Interviewer: How does an antibody grip a largely helical surface where charged, amide and oily side chains lie close together? That is the problem posed by this site on urease subunit gamma.

The target sequence is: MHLSPQEKDKLLIVTAALLAERRLNRGLKLNHPEAVAWLSFLVLEGARDGKSVAELMQEGTTWLSRNQVMDGIPELVQEVQIEAVFPDGTKLVTLHDPIR

The starting antibody Fv is: VH: QVQLVQSGAEVKKPGASVKVSCKASGYTFTDYIIHWVRQAPGQGLEWMGRINPKDGNTKYAPRLQDRVTMTRDTSTSTVYMELSSLRSEDTAVYYCARFDYFERSLDYWGQGTTVTVSS VL: DVVMTQSPLSLPVTLGQPASISCKSSQSLLALLGENLLNWFQQRPGQSPRRLIYEGSNRASGVPDRFSGSGSGTDFTLKISRVEAEDVGVYYCMQNYMQSVTFGQGTRLEIK

Folding the sequences together gives this model.
């Protein structure tokens, strides 16, 4: 297997996001890693779809609500930072207080 | 033989509250989320919210969240939906429905409870 | 908020003929593992809704095989291959993607 550490991290995000989506669609609440992975995954996909950093930061506050995550998770996840590849280069996206 | 049996019809005046019950039988009550859906006369179905009987966690439709409360009593396998500050537009048949975890769908519905709000 | 749009809203059909009802979602209902979070319900006159189809195309237990669901993402169809008198009623699509729940407006099926 010839994956870099960064490539392995992205595969883990995608895998965790798949599980998170399935659990939400089954009526379960996400734990801390699942919530972070889901938000991170949506940033990565939005960047590849050509959305701007500003669009992703704005939209990111609507992707998970308080009742989709376990108690205390909104307060623990004050920031999600993810480096994403955009059509015009790699940029850092920071979601501030994304679970409302 | 899953059953959801709801309380009887109610007539209320504007400004009052109504509390509709939904008693579950034939399955493990705490394993299934219960949704509430209403239908005004001649109208379509409107989702009101849902409750997880295991822990009491709720999610409400945004249009109703200030007026609706859902609770449960695990000792009687019963969920409750309470709607306050009733208006004539709240006249409807109110249904409870069970959410199947694996099929991710509403598989069994109660018989419905007619609530009439009139002055 | 996910908007579900059904067409037609009224569907008169001759007995024994096919019927088709469209449901369109304002956003994709396709989960990453390929499930479509789209359901179809039948409500006969004076009765509670009854589930017909779950996850876009899976027929619920006890539903006759003349009912079928198809489509993916944003566009879904309920088909009745040969309409019978007992099929009179209102048909609703419903999405429940990520614990958000909305219904279509309903399609009233009548026999001509």
């Amino acid at each position: 297997m010839h994956l870099s550490p960064q490539e392995k991290d992205k595969l883990l995000i995608v895998t965790a996001a798949l599980l998170a989506e399935r659990r939400l669609n089954r009526g379960l609440k996400l734990n801390h890693p699942e919530a972070v992975a889901w938000l991170s995954f949506l940033v990565l996909e939005g960047a590849r779809d050509g959305k701007s950093v500003a669009e992703l930061m704005q939209e990111g506050t609507t992707w998970l609500s308080r009742n989709q995550v376990m108690d205390g998770i909104p307060e623990l996840v004050q920031e999600v930072q993810i480096e994403a590849v955009f059509p015009d280069g790699t940029k850092l996206v920071t979601l501030h207080d994304p679970i409302r | 033989q899953v059953q959801l049996v709801q309380s009887g019809a109610e007539v209320k005046k504007p400004g009052a509250s109504v509390k509709v019950s939904c008693k579950a039988s034939g399955y493990t009550f705490t394993d299934y989320i219960i949704h509430w859906v209403r239908q005004a006369p001649g109208q379509g179905l409107e989702w009101m919210g849902r409750i997880n009987p295991k822990d009491g966690n709720t999610k409400y439709a945004p249009r109703l969240q200030d007026r609706v409360t859902m609770t449960r009593d695990t000792s009687t396998s019963t969920v409750y939906m309470e709607l306050s500050s009733l208006r004539s537009e709240d006249t409807a048949v109110y249904y409870c429905a069970r959410f199947d975890y694996f099929e991710r769908s509403l598989d069994y519905w109660g018989q419905g409870t007619t609530v009439t709000v009139s002055s | 908020d996910v908007v579900m749009t059904q067409s037609p809203l009224s569907l008169p059909v001759t007995l024994g003929q096919p019927a088709s009802i469209s449901c369109k979602s304002s956003q994709s209902l396709l989960a990453l593992l390929g499930e479509n979070l789209l359901n179809w319900f039948q409500q006969r006159p004076g009765q509670s809704p009854r589930r017909l189809i779950y996850e876009g195309s899976n027929r619920a237990s006890g539903v006759p095989d003349r009912f079928s669901g198809s489509g993916s993402g944003t566009d879904f169809t309920l088909k009745i291959s040969r309409v019978e008198a007992e099929d009179v009623g209102v048909y609703y699509c419903m999405q429940n993607y990520m614990q958000s729940v909305t219904f279509g407006q309903g399609t009233r099926l009548e026999i001509k």

Designer: It has to cover nonpolar surface while finding partners for the polar groups it takes away from water. All structures and binding changes here are computed predictions, not measurements. H: and L: mark the antibody's heavy and light chains, each numbered sequentially, and residues without a prefix belong to the target.

Interviewer: What's the predicted binding outcome of L:Y97F?

Designer: A reduction. This mutation in CDR-L3, the light chain's third binding loop, keeps the aromatic ring and removes its hydroxyl, which suggests the hydroxyl is useful. Neither version has a reliable placement on the target, so I can't name a lost contact. The start remains the working design.

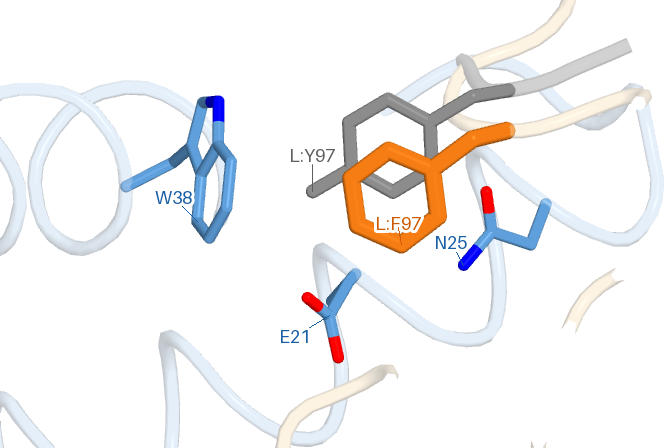
L:Y97F near target Glu21, Asn25 and Trp38, with the old side chain gray, the new one orange and target residues blue. These views use one predicted model apiece and draw its polar contacts as dashes; a bond that most other predictions lack is treated as absent in the text.

Interviewer: Does L:L32W undermine the working design?

Designer: No, it is predicted to keep pace. A broad indole replaces a branched aliphatic side chain in CDR-L1. The extra bulk seems tolerated, though both binding arrangements are uncertain. With nothing gained, leucine stays.

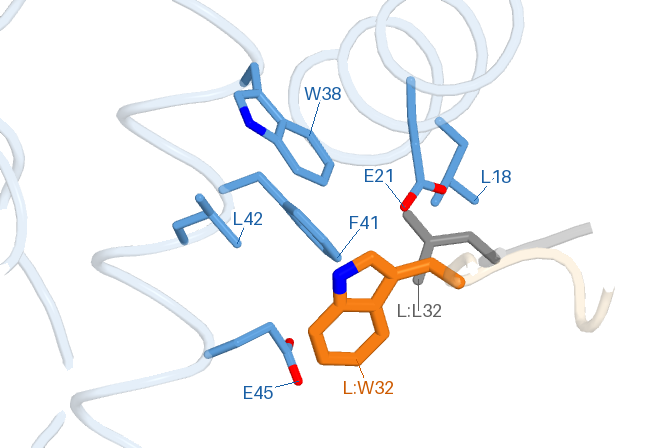
L:L32W with target residues including Leu18, Glu21, Trp38 and Phe41.

Interviewer: Is L:M98T worth synthesizing if my goal is tighter binding?

Designer: No, it is expected to bind worse. Threonine is shorter and more polar than methionine, and branches right beside the backbone. This CDR-L3 position may prefer more nonpolar reach, but there are no dependable contacts here to confirm it.

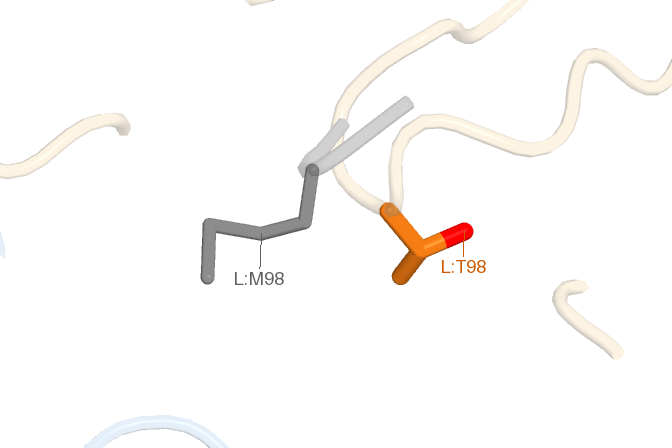
L:M98T, with the old binder laid onto the new pose and no target residue close enough to draw.

Interviewer: Briefly, what is the expected effect of L:A31Y?

Designer: It is expected to diminish binding. A methyl group in CDR-L1 becomes a large phenolic side chain. Crowding is plausible, although neither complex is defined well enough to show a clash.

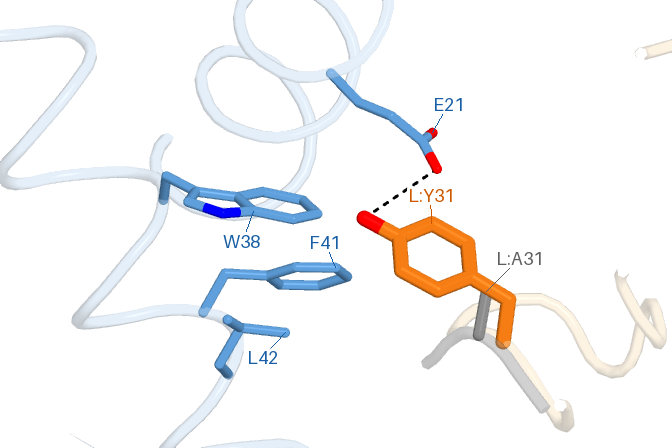
L:A31Y, overlaid on the new pose, with target Glu21, Trp38, Phe41 and Leu42.

Interviewer: Is H:I33A going to bind the target worse?

Designer: Yes, worse, by prediction. Trimming isoleucine to alanine removes nonpolar bulk from CDR-H1. That could cost packing against the target or within the antibody, and the uncertain structures can't distinguish the two.

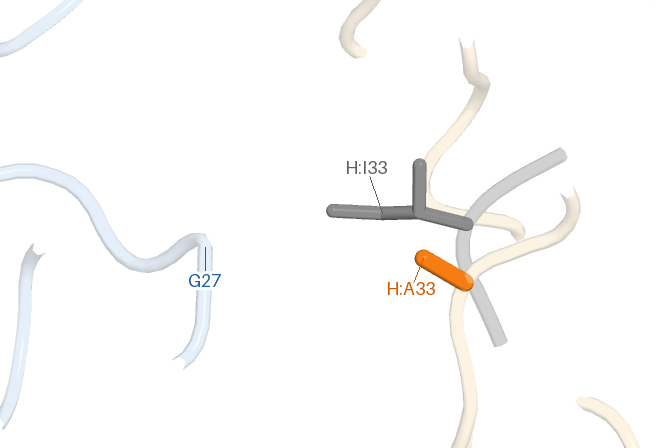
H:I33A beside target Gly27.

Interviewer: What's the binding outcome of L:A31Q?

Designer: A predicted reduction. Glutamine is more flexible than tyrosine and offers an amide for hydrogen bonding, yet it also ranks below alanine. With no settled contacts, I can only infer that the trouble goes beyond aromatic rings.

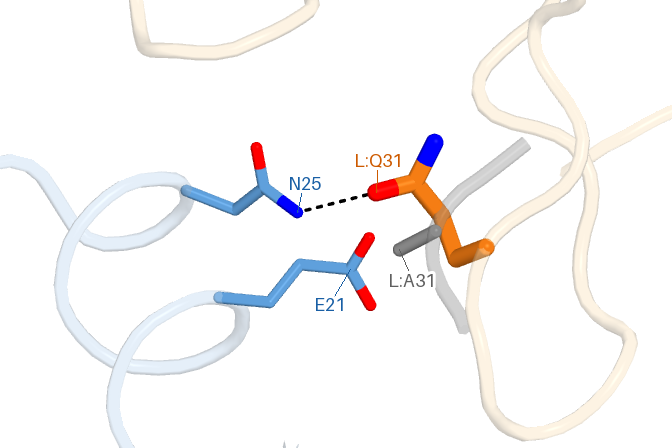
L:A31Q with target Glu21 and Asn25.

Interviewer: Does L:Y97H undermine what the working design already does?

Designer: Yes, in the prediction it does. Histidine can form hydrogen bonds, but its smaller ring can't reach as far as tyrosine's hydroxyl. Reach may matter here, although the antibody's position on the target remains unresolved.

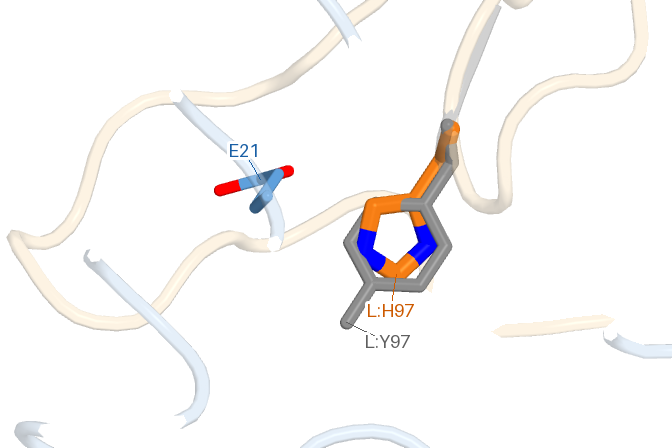
L:Y97H, overlaid on the new pose, with target Glu21.

Interviewer: Would L:A31R be worth making for tighter binding?

Designer: No, its predicted binding is worse. Aromatic, neutral polar and positively charged replacements all fall behind L:Ala31. Each is larger, so a preference for a small residue is the simplest reading, though no trustworthy geometry backs it.

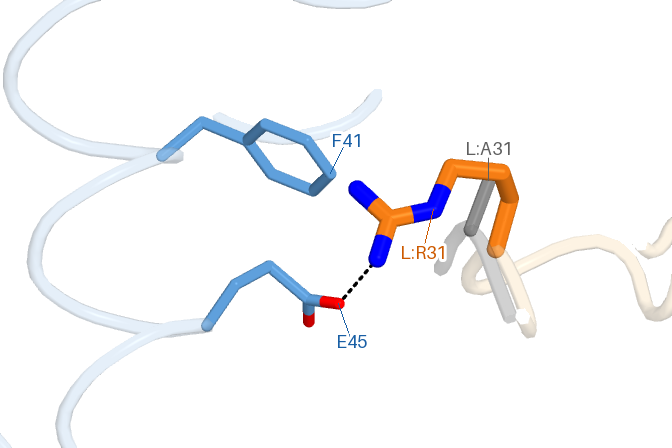
L:A31R, overlaid on the new pose, with target Phe41 and Glu45.

Interviewer: What effect should I expect from L:Y97D?

Designer: It is expected to diminish binding. Aspartate gives up the ring for a short, charged group that is costly to bury. Either change could hurt, and the modelled complexes are too uncertain to separate them.

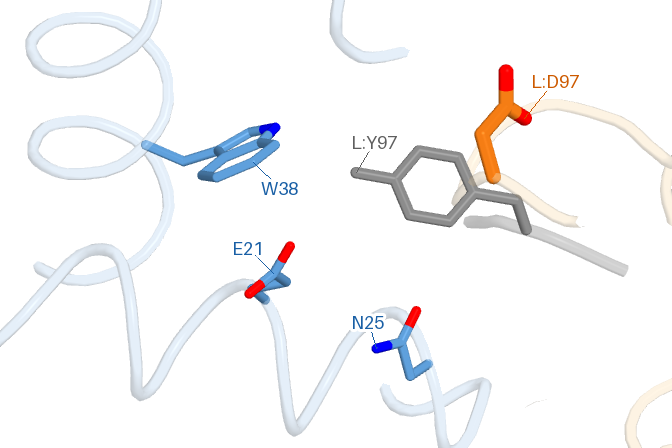
L:Y97D with target Glu21, Asn25 and Trp38.

Interviewer: Will L:M98W bind worse?

Designer: Yes, it is computed to be worse. Methionine can bend to fit its surroundings, whereas tryptophan brings a wide, rigid ring system. A poor fit is my inference, since neither design docks convincingly.

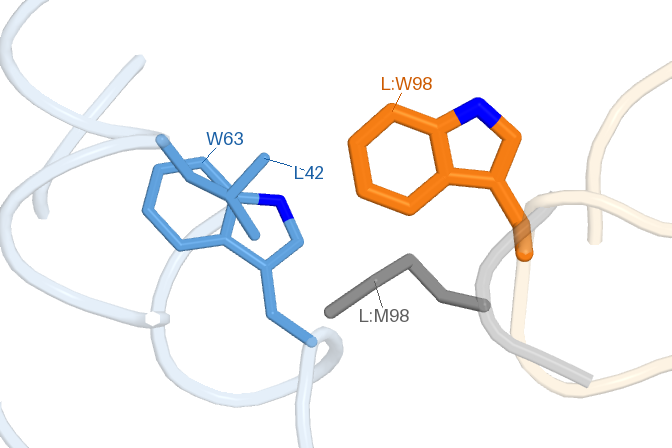
L:M98W, overlaid on the new pose, with target Leu42 and Trp63.

Interviewer: What's the outcome for L:Y97L?

Designer: A reduction in predicted binding. Leucine is hydrophobic but has neither ring nor hydroxyl. Contacts remain unclear, but taken with phenylalanine, histidine and aspartate, it suggests that this position needs both of tyrosine's features together.

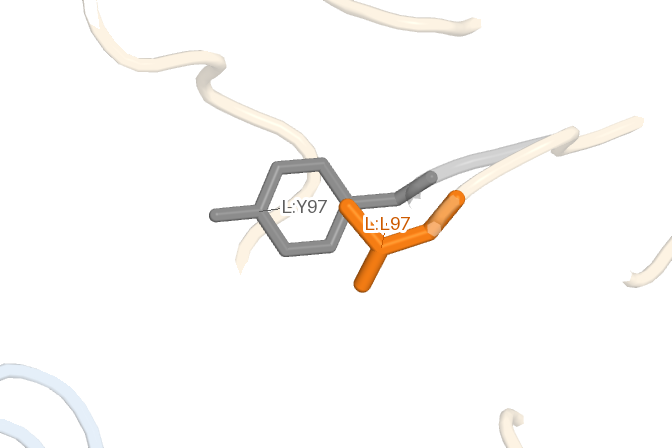
L:Y97L, overlaid on the new pose, with no target residue close enough to draw.

Interviewer: Does H:N57R undermine the working design?

Designer: Yes, it is predicted to. A compact, neutral amide in CDR-H2 becomes a long cation. Size or charge could be responsible, and without a credible binding arrangement I can't say which. The working design is still the starting sequence.

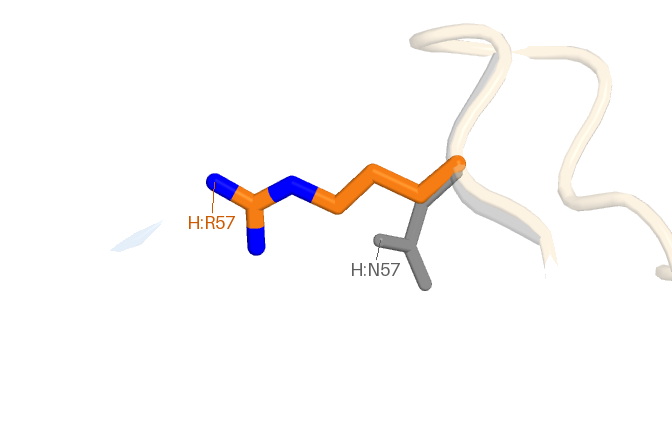
H:N57R, overlaid on the new pose, with no target residue within drawing range.

Interviewer: Is H:F102I worth synthesizing for a tighter grip?

Designer: Probably not; predicted binding looks unchanged. The original phenylalanine in CDR-H3 can't be placed reliably, and isoleucine makes no consistent contact with the target. Exchanging one hydrophobic group for another seems to offer nothing here, so the mutation isn't kept.

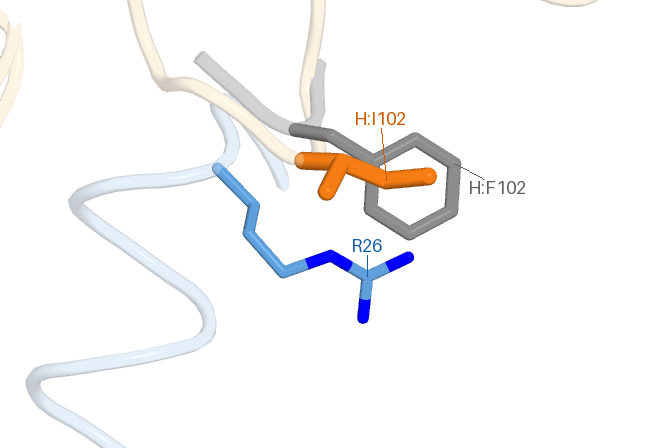
H:F102I with target Arg26.

Interviewer: In short, what is the expected effect of H:F102D?

Designer: It is expected to enhance binding. Where the parent has no dependable arrangement, this design places H:Asp102 in a salt bridge with the target's Arg26. A carboxylate complements arginine's positive guanidinium group in a way that neither phenylalanine nor isoleucine can, which may help locate the loop. H:F102D enters the working design.

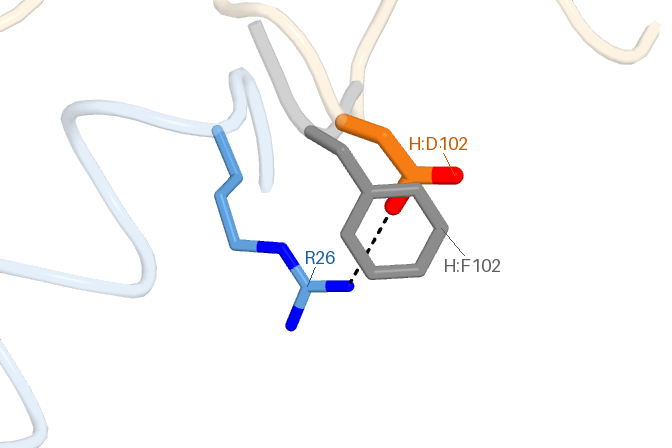
H:F102D with target Arg26.

Interviewer: On that background, is L:M98W going to bind worse?

Designer: Yes, far worse in the prediction. In the working design, L:Met98 rests against the target's Glu21, Leu24 and Trp38, while its backbone hydrogen-bonds to Asn25 and Gln68. With tryptophan, the antibody no longer has a reliable placement. I infer that the indole is too bulky for this spot and may displace those backbone bonds too. The mutation is dropped.

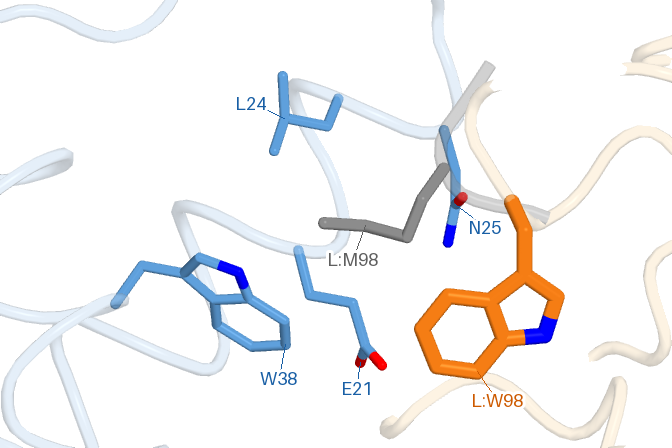
L:M98W, laid onto the earlier design's pose, with target Glu21, Leu24, Asn25 and Trp38.

Interviewer: What's the binding outcome of L:E35W?

Designer: No meaningful shift is predicted. L:Glu35 in CDR-L1 only grazes the target's Arg22, whereas tryptophan lies against it, and L:Gln99 gains a hydrogen bond to the Asn25 backbone. However, the salt bridge from H:Asp102 to Arg26 disappears, as does the packing of H:Lys59 against Asn67 and of H:Arg104 against Asn25. Gains and losses appear to cancel, so a better local contact needn't mean a better interface. Glutamate stays.

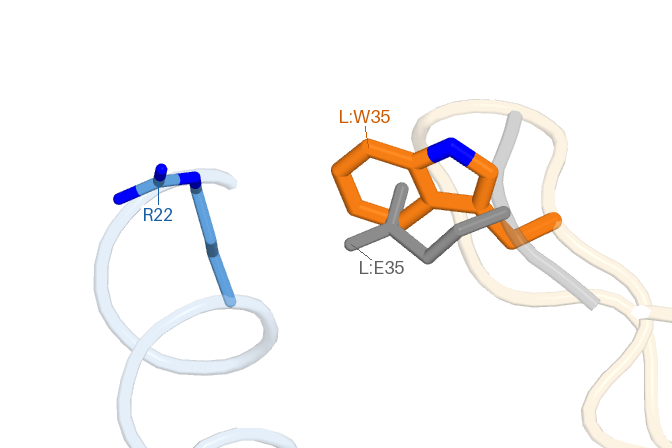
L:E35W with target Arg22.

Interviewer: Does L:M98L undermine what the working design does well?

Designer: No, it is predicted to build on it. Leucine keeps the packing against the target's Leu24 and Trp38 and the backbone hydrogen bonds to Asn25 and Gln68, while giving up contact with Glu21. Those contacts alone don't explain the gain. Perhaps leucine suits the nonpolar patch with less flexibility to lose than methionine, more reach than threonine and less bulk than tryptophan. It is carried forward alongside H:F102D.

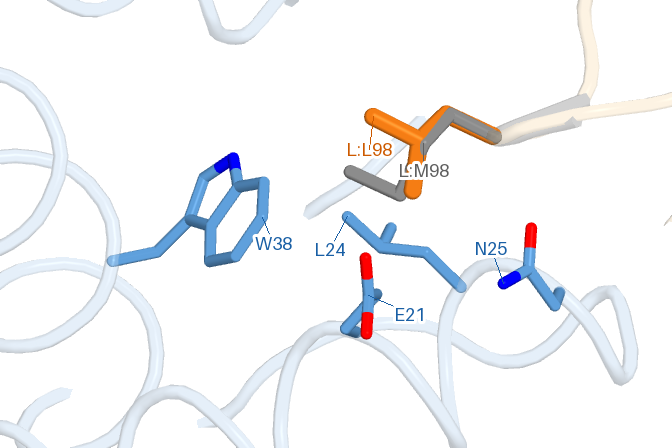
L:M98L with target Glu21, Leu24, Asn25 and Trp38.

Interviewer: Is H:R104F worth synthesizing if I want tighter binding?

Designer: Yes, likely worth it, as the predicted gain is large. H:Arg104 in CDR-H3 lies against the target's Asn25 and Arg26, but brings its positive charge close to Arg22. Phenylalanine keeps that packing without the charge, so relief of repulsion is a likely reason.

The interface also shifts elsewhere. H:Asn57 gains a hydrogen bond to the Asn67 backbone, and L:Gln99 moves its hydrogen bond from the backbone of Leu24 to that of Asn25. H:Lys59 loses its packing against Asn67, and the L:Leu98 backbone loses its bond to Gln68. These shifts may contribute as well. The mutation is kept.

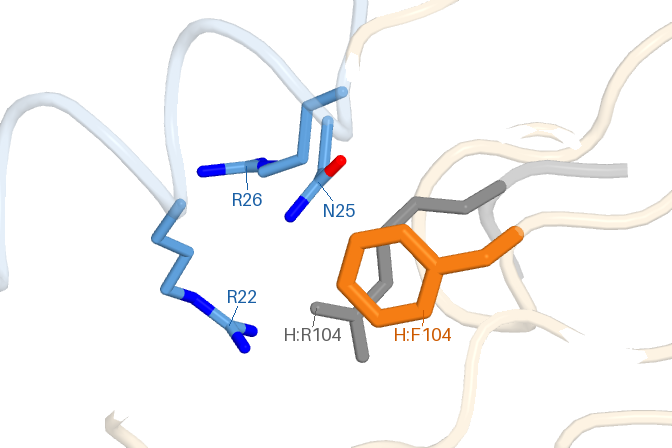
H:R104F with target Arg22, Asn25 and Arg26.

Interviewer: Which design ranks highest overall?

Designer: The one carrying H:F102D/H:R104F/L:M98L. It is predicted to bind far better than the start, and its interface is modelled with confidence.

Its sequence is: VH: QVQLVQSGAEVKKPGASVKVSCKASGYTFTDYIIHWVRQAPGQGLEWMGRINPKDGNTKYAPRLQDRVTMTRDTSTSTVYMELSSLRSEDTAVYYCARFDYDEFSLDYWGQGTTVTVSS VL: DVVMTQSPLSLPVTLGQPASISCKSSQSLLALLGENLLNWFQQRPGQSPRRLIYEGSNRASGVPDRFSGSGSGTDFTLKISRVEAEDVGVYYCMQNYLQSVTFGQGTRLEIK

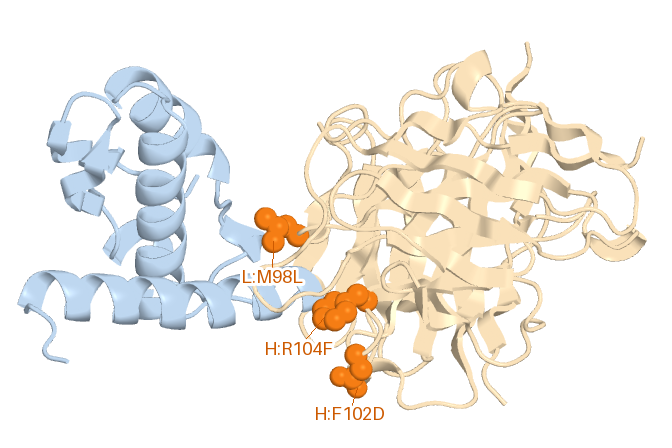
The whole final complex, with the target pale blue, the binder pale orange and the side chains of H:F102D/H:R104F/L:M98L as orange spheres.

Interviewer: What does this target want from a binder?

Designer: Around its Arg22, Arg26 and Lys29, the predictions favor acidic and aromatic partners. In the final model, L:Glu35 forms a salt bridge with Arg22, and H:Asp55 forms one with Lys29. H:Phe99, H:Tyr101 and H:Phe104 gather against Arg26, with the tyrosine also hydrogen-bonding to it. Aspartate is favored at H:102, although its earlier salt bridge isn't among the final contacts, so its role there is less certain.

On the nonpolar patches, they favor medium-sized aliphatic side chains. L:Leu32 covers Leu18 and Phe41, L:Leu33 meets Leu18 and Arg22, and L:Leu98 sits against Leu24. H:Ile33 lies over Gly27, which may explain why alanine falls short there.

The polar groups call for well-placed hydrogen bonds. L:Tyr97 bonds to Glu21 while packing against it and Asn25, consistent with needing both ring and hydroxyl. L:Gln99 and the L:Leu98 backbone hold Asn25, while H:Asn57 and the H:Thr58 backbone hold Asn67.

The predictions argue against enlarging L:Ala31, replacing L:Tyr97, trimming H:Ile33, or putting tryptophan or threonine at L:98. They also disfavor arginine at H:57 and H:104, both of which face positively charged parts of the target in the final model.